A phenylalanine at the very end of its chain marked one edge of the binding site on the target, a DUF4375 domain-containing protein. The site also took in an acidic strand and a hydrophobic patch formed by helices and the loop between them.

Target sequence: MKYVAIDEQDEKGFEEYIESLKKSGMELSEEEIQEIKNDINDQVAFCLMNNDKKFDEIFEKVSEINEEAYLNGYGWAALIESYLENNYPELYEDYDSDPEAGGYVGRYFGNTKENWEKIQKVTEIVEDLIENEDKIYKYIEENGDDIFWDSF

The starting design was a helical minibinder of 93 residues: MKPNITIEEIKELYEKAKNGDEEAAKKLLKVLDIIYNNDKEEFLEIYRELKKEYGDELDEFFKALLKEIVKGKSKDYGTISFLIKYFPLIAEQ

Modelled complex:
């Protein structure tokens, strides 16, 4: 996939995350570090590879279509959740967004075979939308006024 | 479109959040995240004004919030990446 990546939780990435928490002033015992590791490992997730210029192009075009559709990570959450709810309700059911201004993560809590199958399907759906961005533009033209963009 | 929110509205969100209003806490984090991502210097000006009014209590609030989110006590606060960026930045002030 070019625009979507399933998160692989590796030892180096986890160590960097813990170091960032310590630099933020958090005091963490060995037990607390292990609890954090267990929680992170008990989910399946993907992220947008949003450093590609394709995302800037989609952002600009979407803003022309609907002034409320500000497609930062919070906007992607609103779009993806709406799209899944309307077209793939079984994938939407336990789906969770973890957005930020500069990025987007989608996930299911629980490292289960069922959730791995679901995340594979969601990543295929989202990759297809970004590869075929006219689908995004059409969806927002037809549904954008019913989406809660939460742009303040 | 840039967020259109005043410093007084940000202060109101903080006051509600520190008193346990989870929806206010989520809105506060989102607002600050967007401001920071858009203009780091604008964020710092807002931080300095909040710090002048609320003192060390402000930093303790965000530290406690980061700890709560990281330890899984509240999964509804969205991303923690802003809070991780926040503390190194304010340490330079």
């Amino acid at each position: 996939m070019k625009y979507v990546a399933i998160d692989e939780q590796d030892e180096k990435g986890f160590e960097e995350y813990i170091e960032s928490l310590k630099k933020s002033g958090m005091e963490l015992s060995e037990e607390e570090i292990q609890e954090i590791k267990n929680d992170i490992n008990d989910q399946v997730a993907f992220c947008l590879m949003n450093n590609d210029k394709k995302f800037d192009e989609i952002f600009e075009k979407v803003s022309e279509i609907n002034e409320e559709a500000y497609l930062n990570g919070y906007g992607w959450a609103a779009l993806i959740e709406s799209y899944l709810e309307n077209n793939y309700p079984e994938l939407y059911e336990d789906y969770d967004s973890d957005p930020e201004a500069g990025g987007y993560v989608g996930r299911y809590f629980g490292n289960t075979k069922e959730n791995w199958e679901k995340i594979q399907k969601v990543t295929e759906i989202v990759e297809d939308l970004i590869e075929n961005e006219d689908k995004i533009y059409k969806y927002i033209e037809e549904n954008g006024d019913d989406i809660f963009w939460d742009s303040f | 479109m840039k967020p259109n929110i005043t410093i007084e509205e940000i202060k109101e969100l903080y006051e509600k959040a520190k008193n346990g209003d989870e929806e206010a806490a989520k809105k506060l984090l989102k607002v600050l995240d967007i401001i920071y991502n858009n203009d780091k210097e604008e964020f710092l000006e807002i931080y300095r004004e909040l710090k002048k009014e609320y003192g060390d209590e402000l930093d303790e609030f965000f530290k406690a919030l980061l700890k709560e989110i990281v330890k899984g006590k509240s999964k509804d606060y969205g991303t923690i990446s802003f809070l991780i960026k926040y503390f190194p930045l304010i340490a330079e002030q």

Nothing was measured at the bench, and all structures and effects on binding were computed predictions. Each round made one edit to the binder that stood as the running best, and the edit was carried forward only if predicted binding improved.

## Round 1: M1E

The binder's first residue, M1, lay against target Y70. The predicted verdict on M1E was essentially unchanged binding. Glutamate rested on the same tyrosine, suggesting that this contact did not require methionine.

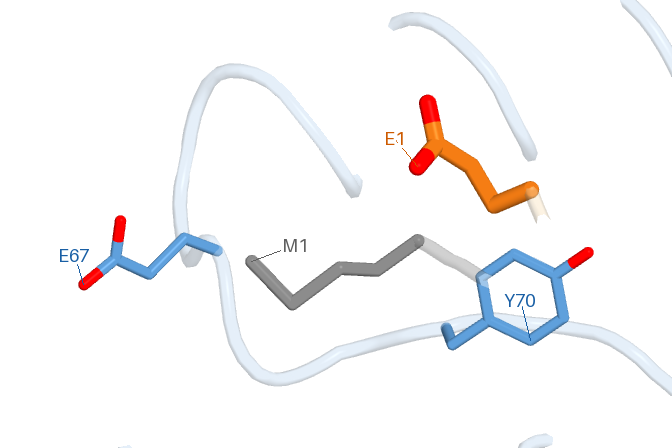
M1E near target E67 and Y70, with the old side chain gray, the new one orange and target residues blue. Here and below, any dashes link polar atoms that lie close in one sampled model; some don't hold up in repeat predictions, and the text doesn't count them.

## Round 2: V31I

In binder helix 2, V31 touched the target's terminal phenylalanine, F152. Carrying V31I, the binder roughly matched the running best in modelled binding. Isoleucine kept the contact, and its extra carbon apparently added little.

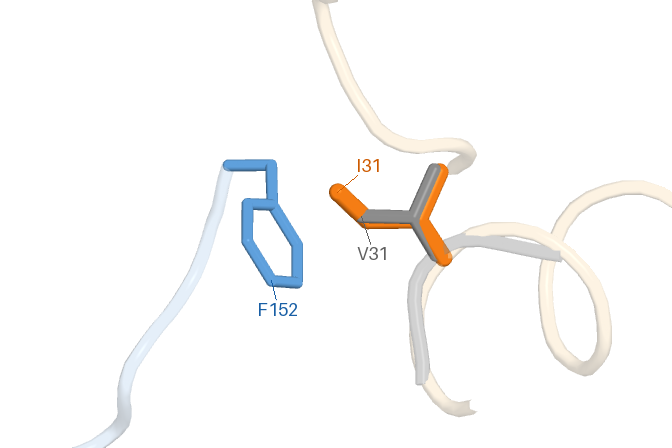
V31I beside target F152.

## Round 3: V70I

V70, in binder helix 4, sat against L21, M26 and I36 of the target's hydrophobic patch. With V70I, the complex was predicted to be less stable. Isoleucine reached the same partners, but nearby contacts shifted, and binder I84 lost target Y17. The larger side chain may have crowded a space that valine already filled.

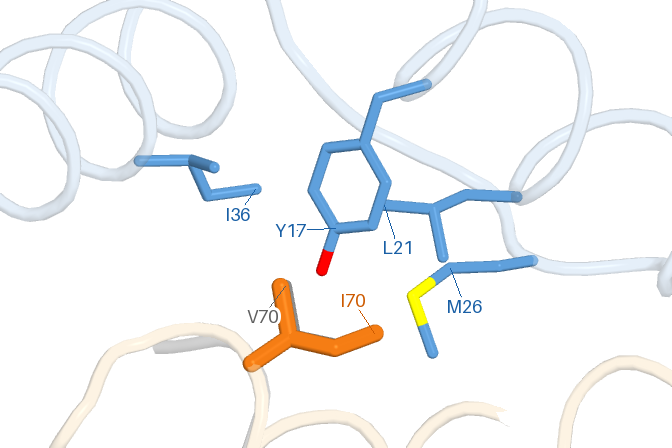
V70I among target Y17, L21, M26 and I36.

## Round 4: K63L

Binder K63, also in helix 4, only grazed target G25. The computed verdict on K63L was improved binding, and the edit entered the running best. Leucine settled against G25. Glycine leaves its backbone exposed, and a nonpolar side chain probably covered that surface better than a flexible, charged one.

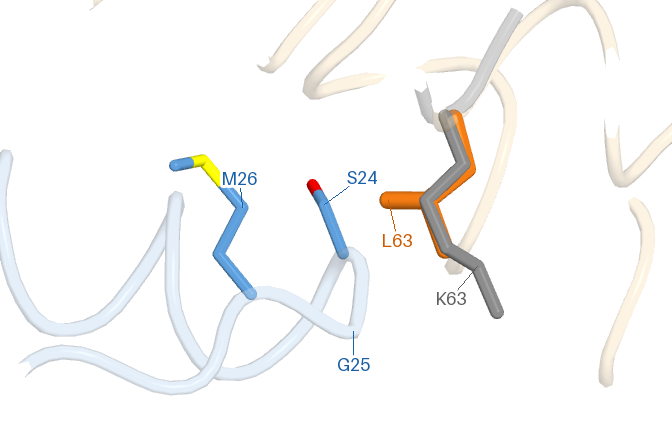
K63L beside target S24, G25 and M26.

## Round 5: I84V

In binder helix 5, I84 contacted target Y17, S20 and L21. The I84V binder was predicted to bind about as well as the running best, so isoleucine stayed. Valine only brushed target S20, L21 and S24, which suggested that close packing here was not essential.

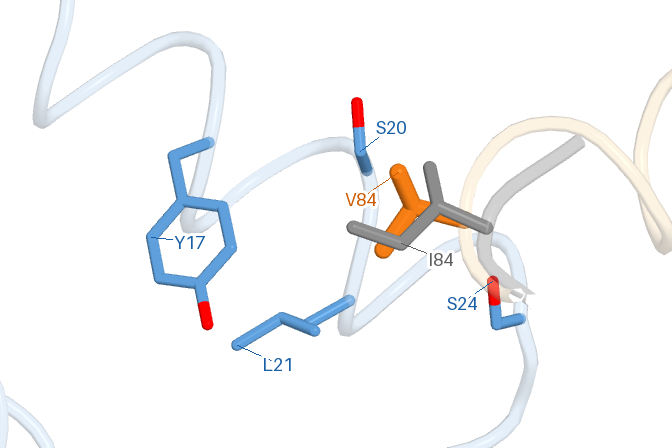
I84V with target Y17, S20, L21 and S24.

## Round 6: G78R

G78, in binder helix 5, made a backbone hydrogen bond to target D98. Once the binder acquired G78R, the modelled complex was less stable. Arginine kept that bond, lay against target D98 and P99, and formed a salt bridge with target E81. The cost of fitting a long side chain so close to the strand may have outweighed these gains.

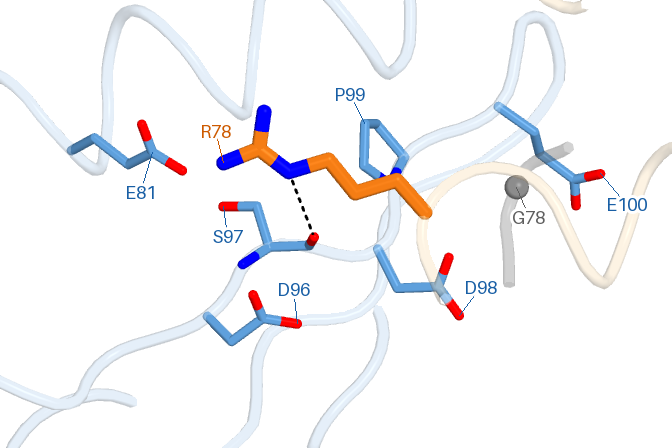
G78R with target E81 and the stretch from D96 to E100.

## Round 7: N38M

N38, in binder helix 2, had no lasting contact with the target. For N38M, the predicted verdict was greatly improved binding, and it joined K63L in the running best. Methionine itself only skimmed target Y70. Elsewhere, binder Y77 gained packing against target I40 and binder K71 against target E32, while binder V70 lost target I36. A helix-friendly, nonpolar residue may have seated the binder better, but its own light contact did not explain so large a gain.

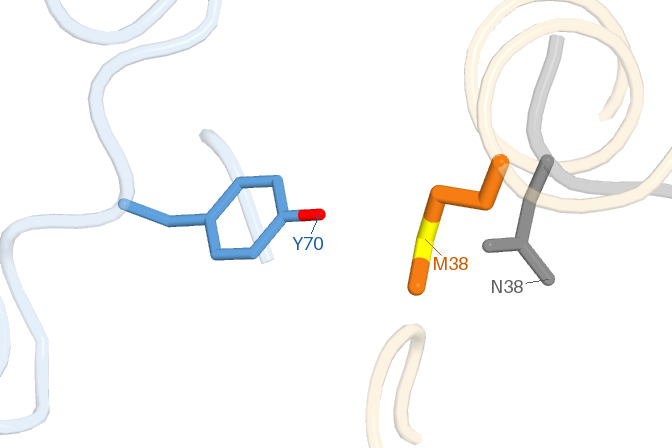
N38M near target Y70.

## Round 8: S74N

Binder S74 lay in the loop before helix 5, without a consistent target partner. With S74N, the binder fell short of the running best in predicted binding. Asparagine reached target F109, and binder D76 paired with target R107, but binder K71 lost contacts with target M26, E27 and E32. The loop may have gained its new hold at the expense of helix 4.

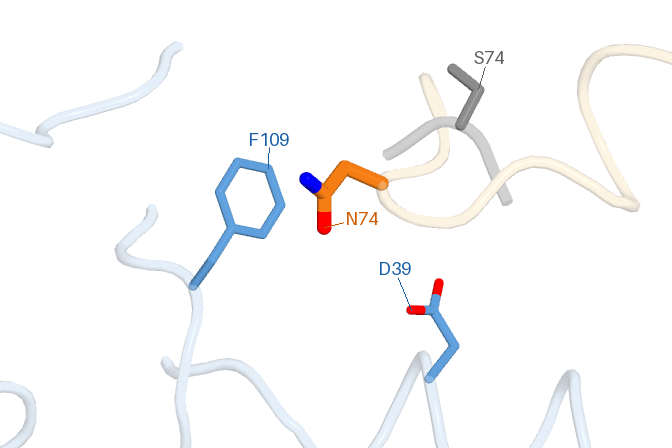
S74N near target D39 and F109, with the old binder laid onto the new pose.

## Round 9: A91K

A91, late in binder helix 5, made no regular contact with the target. With A91K, the complex was expected to be less stable. Lysine hydrogen-bonded to the backbone of target K23, while the salt bridge from binder K75 to target D39 disappeared. A probably exposed hydrogen bond, bringing one lysine near another, may have been poor compensation.

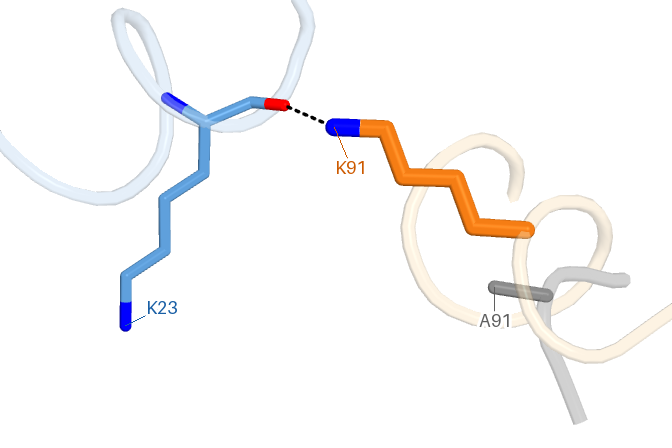
A91K beside target K23.

## Round 10: I80K

I80, in binder helix 5, rested on target Y17. The computed verdict on I80K was sharply reduced binding. Lysine still lay against the tyrosine, but placing its charge at a hydrophobic patch probably cost favorable interactions with water.

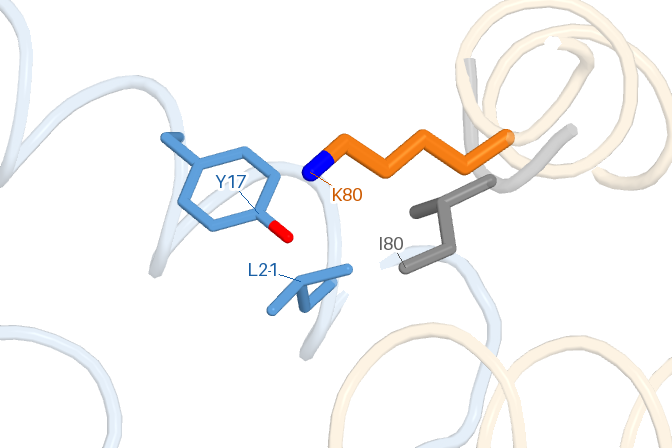
I80K with target Y17 and L21.

## Round 11: E60K

E60, in binder helix 4, had no steady partner on the target. The binder carrying E60K fell far below the running best in modelled binding. Lysine found no partner either, so direct contacts did not explain the result. The charge reversal might have disturbed the binder's own helices.

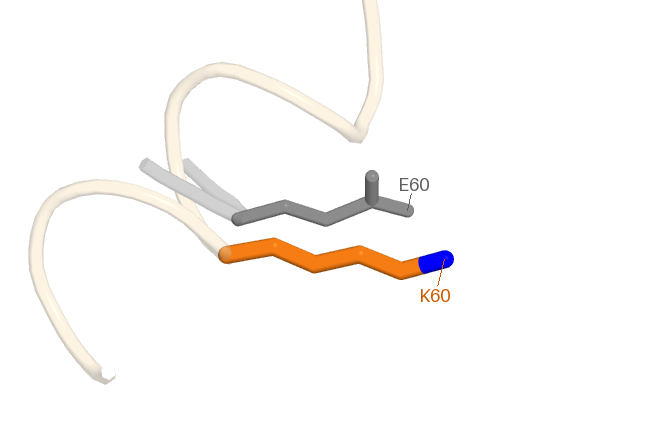
E60K, with no target residue close enough to be drawn.

## Round 12: N37Y

In binder helix 2, N37 lay against A101 in a target loop. With N37Y, the predicted complex became much less stable. Tyrosine touched both A101 and G102 of that loop, but its ring was perhaps too bulky to fit without displacing the binder.

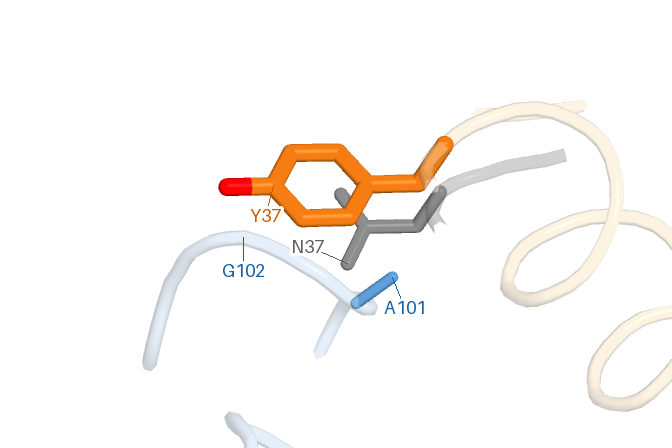
N37Y beside target A101 and G102.

## Round 13: Y77R

Y77, in binder helix 5, leaned on target I40 and made a backbone hydrogen bond to target D98. The verdict on Y77R was much weaker predicted binding. Arginine made only glancing contact with target D39, I40, D98 and R107. Nearby acidic residues apparently could not make up for the lost aromatic packing and backbone bond.

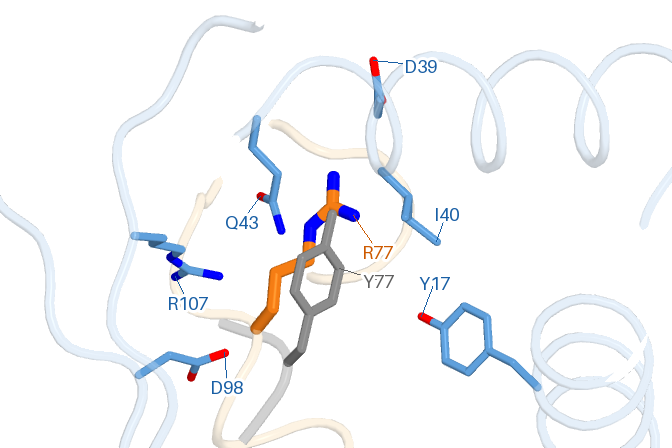
Y77R among target Y17, D39, I40, Q43, D98 and R107.

## Round 14: L63Q

Binder L63, introduced in round 4, covered target G25. Carrying L63Q, the binder was predicted to trail the running best by a wide margin. Glutamine replaced that packing with hydrogen bonding to the backbone of target S24 and G25. Since both lysine and glutamine fared worse than leucine, this spot seemed to favor nonpolar cover.

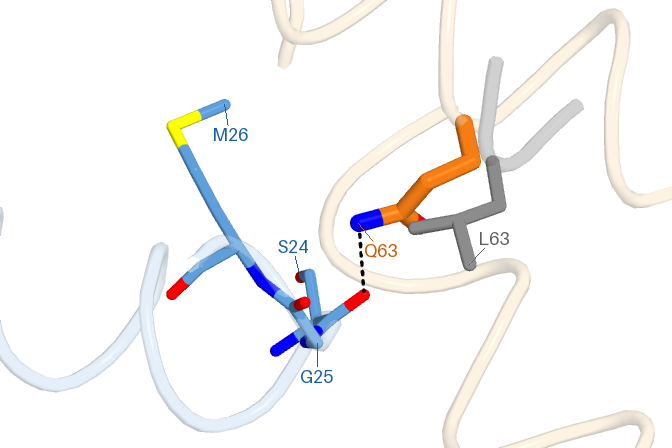
L63Q beside target S24, G25 and M26.

## Round 15: N4T

N4, in the binder's opening loop, had no persistent target contact. After N4T, the modelled complex was far less stable. Threonine just grazed target F152, and binder K75 lost its salt bridge to target D39. The small local change offered no clear explanation for the size of the drop.

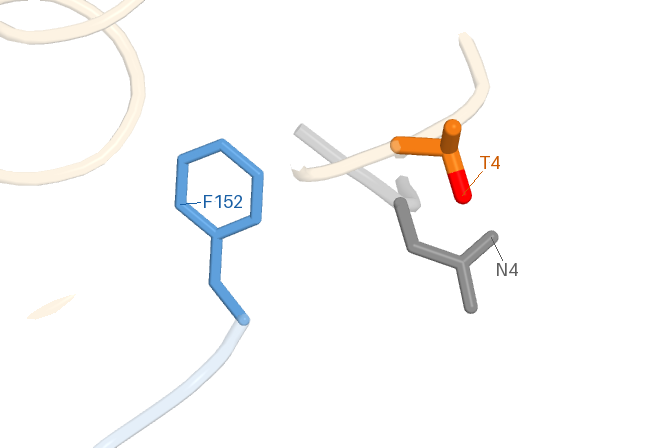
N4T near target F152.

## Round 16: D33M

D33, in binder helix 2, nestled against target Y74 and A101, hydrogen-bonding to the tyrosine and to the alanine's backbone. The predicted verdict on D33M was greatly reduced binding. Methionine scarcely reached either residue, and binder S81 lost its hydrogen bond to target E100. Aspartate's polar bonds probably helped position the helix, despite the acidic surroundings.

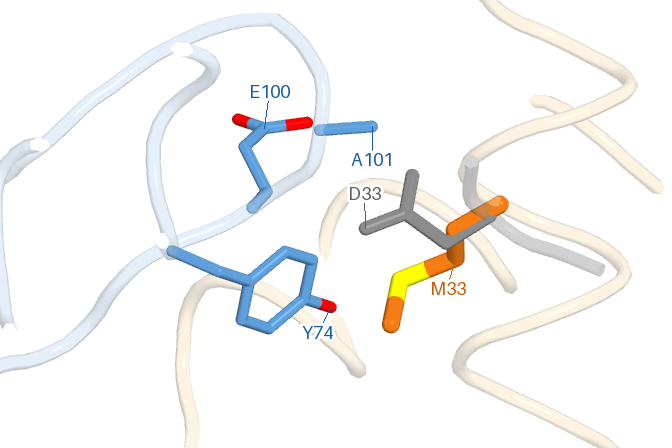
D33M with target Y74, E100 and A101.

## Round 17: I80V

Binder I80 still sat against target Y17. The I80V binder underperformed the running best in computed binding. Valine kept the tyrosine contact, though binder K71 lost contacts with target M26, E27 and E32. The setback was milder than with lysine, suggesting that the position needed both nonpolar character and enough bulk.

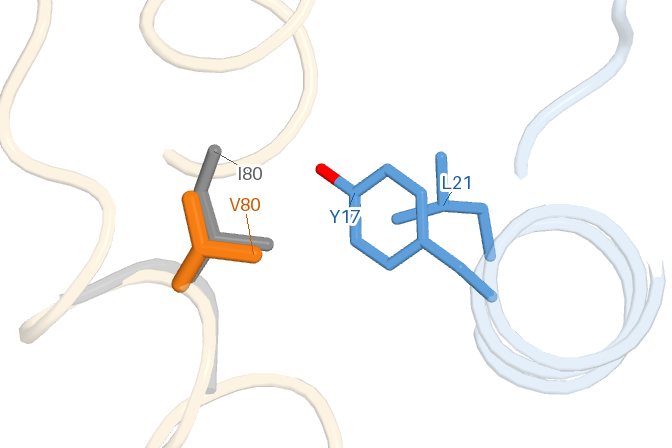
I80V with target Y17 and L21.

## Round 18: K2V

K2, in the binder's opening loop, lay against target F152. With K2V, the complex was predicted to be much less stable. Valine held no lasting target contact, and binder K85 lost its salt bridge to target E100. Lysine's reach, and perhaps its charge near the target's acidic tail, may have suited this position.

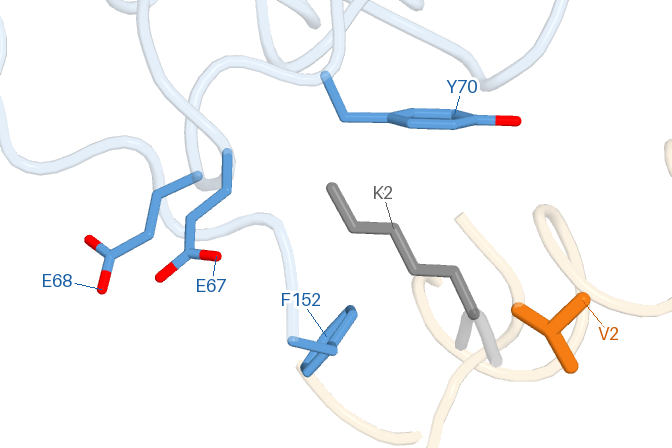
K2V with target E67, E68, Y70 and F152.

## The resulting design

The best design overall carried K63L and N38M. It was predicted to bind far better than the starting design, and its interface was modelled with confidence.

Final sequence: MKPNITIEEIKELYEKAKNGDEEAAKKLLKVLDIIYNMDKEEFLEIYRELKKEYGDELDEFFLALLKEIVKGKSKDYGTISFLIKYFPLIAEQ

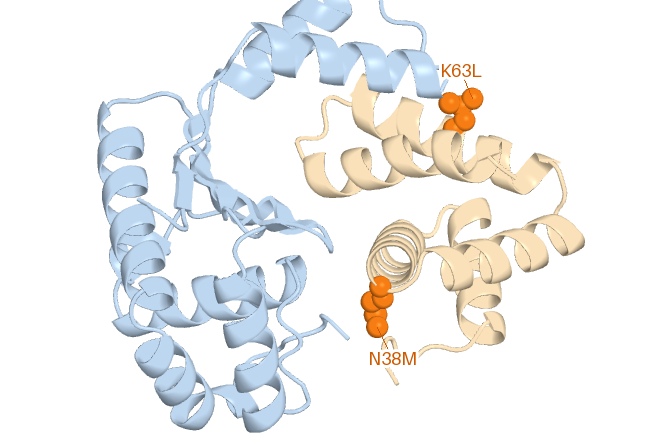
The whole final complex, with the target pale blue, the binder pale orange and the side chains changed by K63L and N38M as orange spheres.

## What the target wants from a binder

The predictions favored well-sized nonpolar side chains over the target's hydrophobic patch: leucine at binder position 63 on target G25, valine at 70 on target L21 and M26, tyrosine at 77 on target I40, and isoleucine at 80 on target Y17. Methionine at binder position 38 gave the largest predicted gain, possibly indirectly. Binder positions 1, 31 and 84 tolerated the substitutions tried.

Elsewhere, the favored design kept polar or small residues. Binder D33 hydrogen-bonded to target Y74 and A101, compact N37 and G78 fitted against target A101 and D98 respectively, and the long binder K2 reached target F152. Binder lysines also formed salt bridges with target E32, E35, D39, E100 and D150, although no edit tested those directly.

The predictions argued against extra bulk at binder positions 37, 70 and 78, positive charge at 77 and 80, a smaller residue at 80, polar residues at 63, and nonpolar replacements at 2 and 33. Positions with no steady target contact also called for care, since the edits at 4, 60, 74 and 91 all lowered predicted binding, even where they added a contact.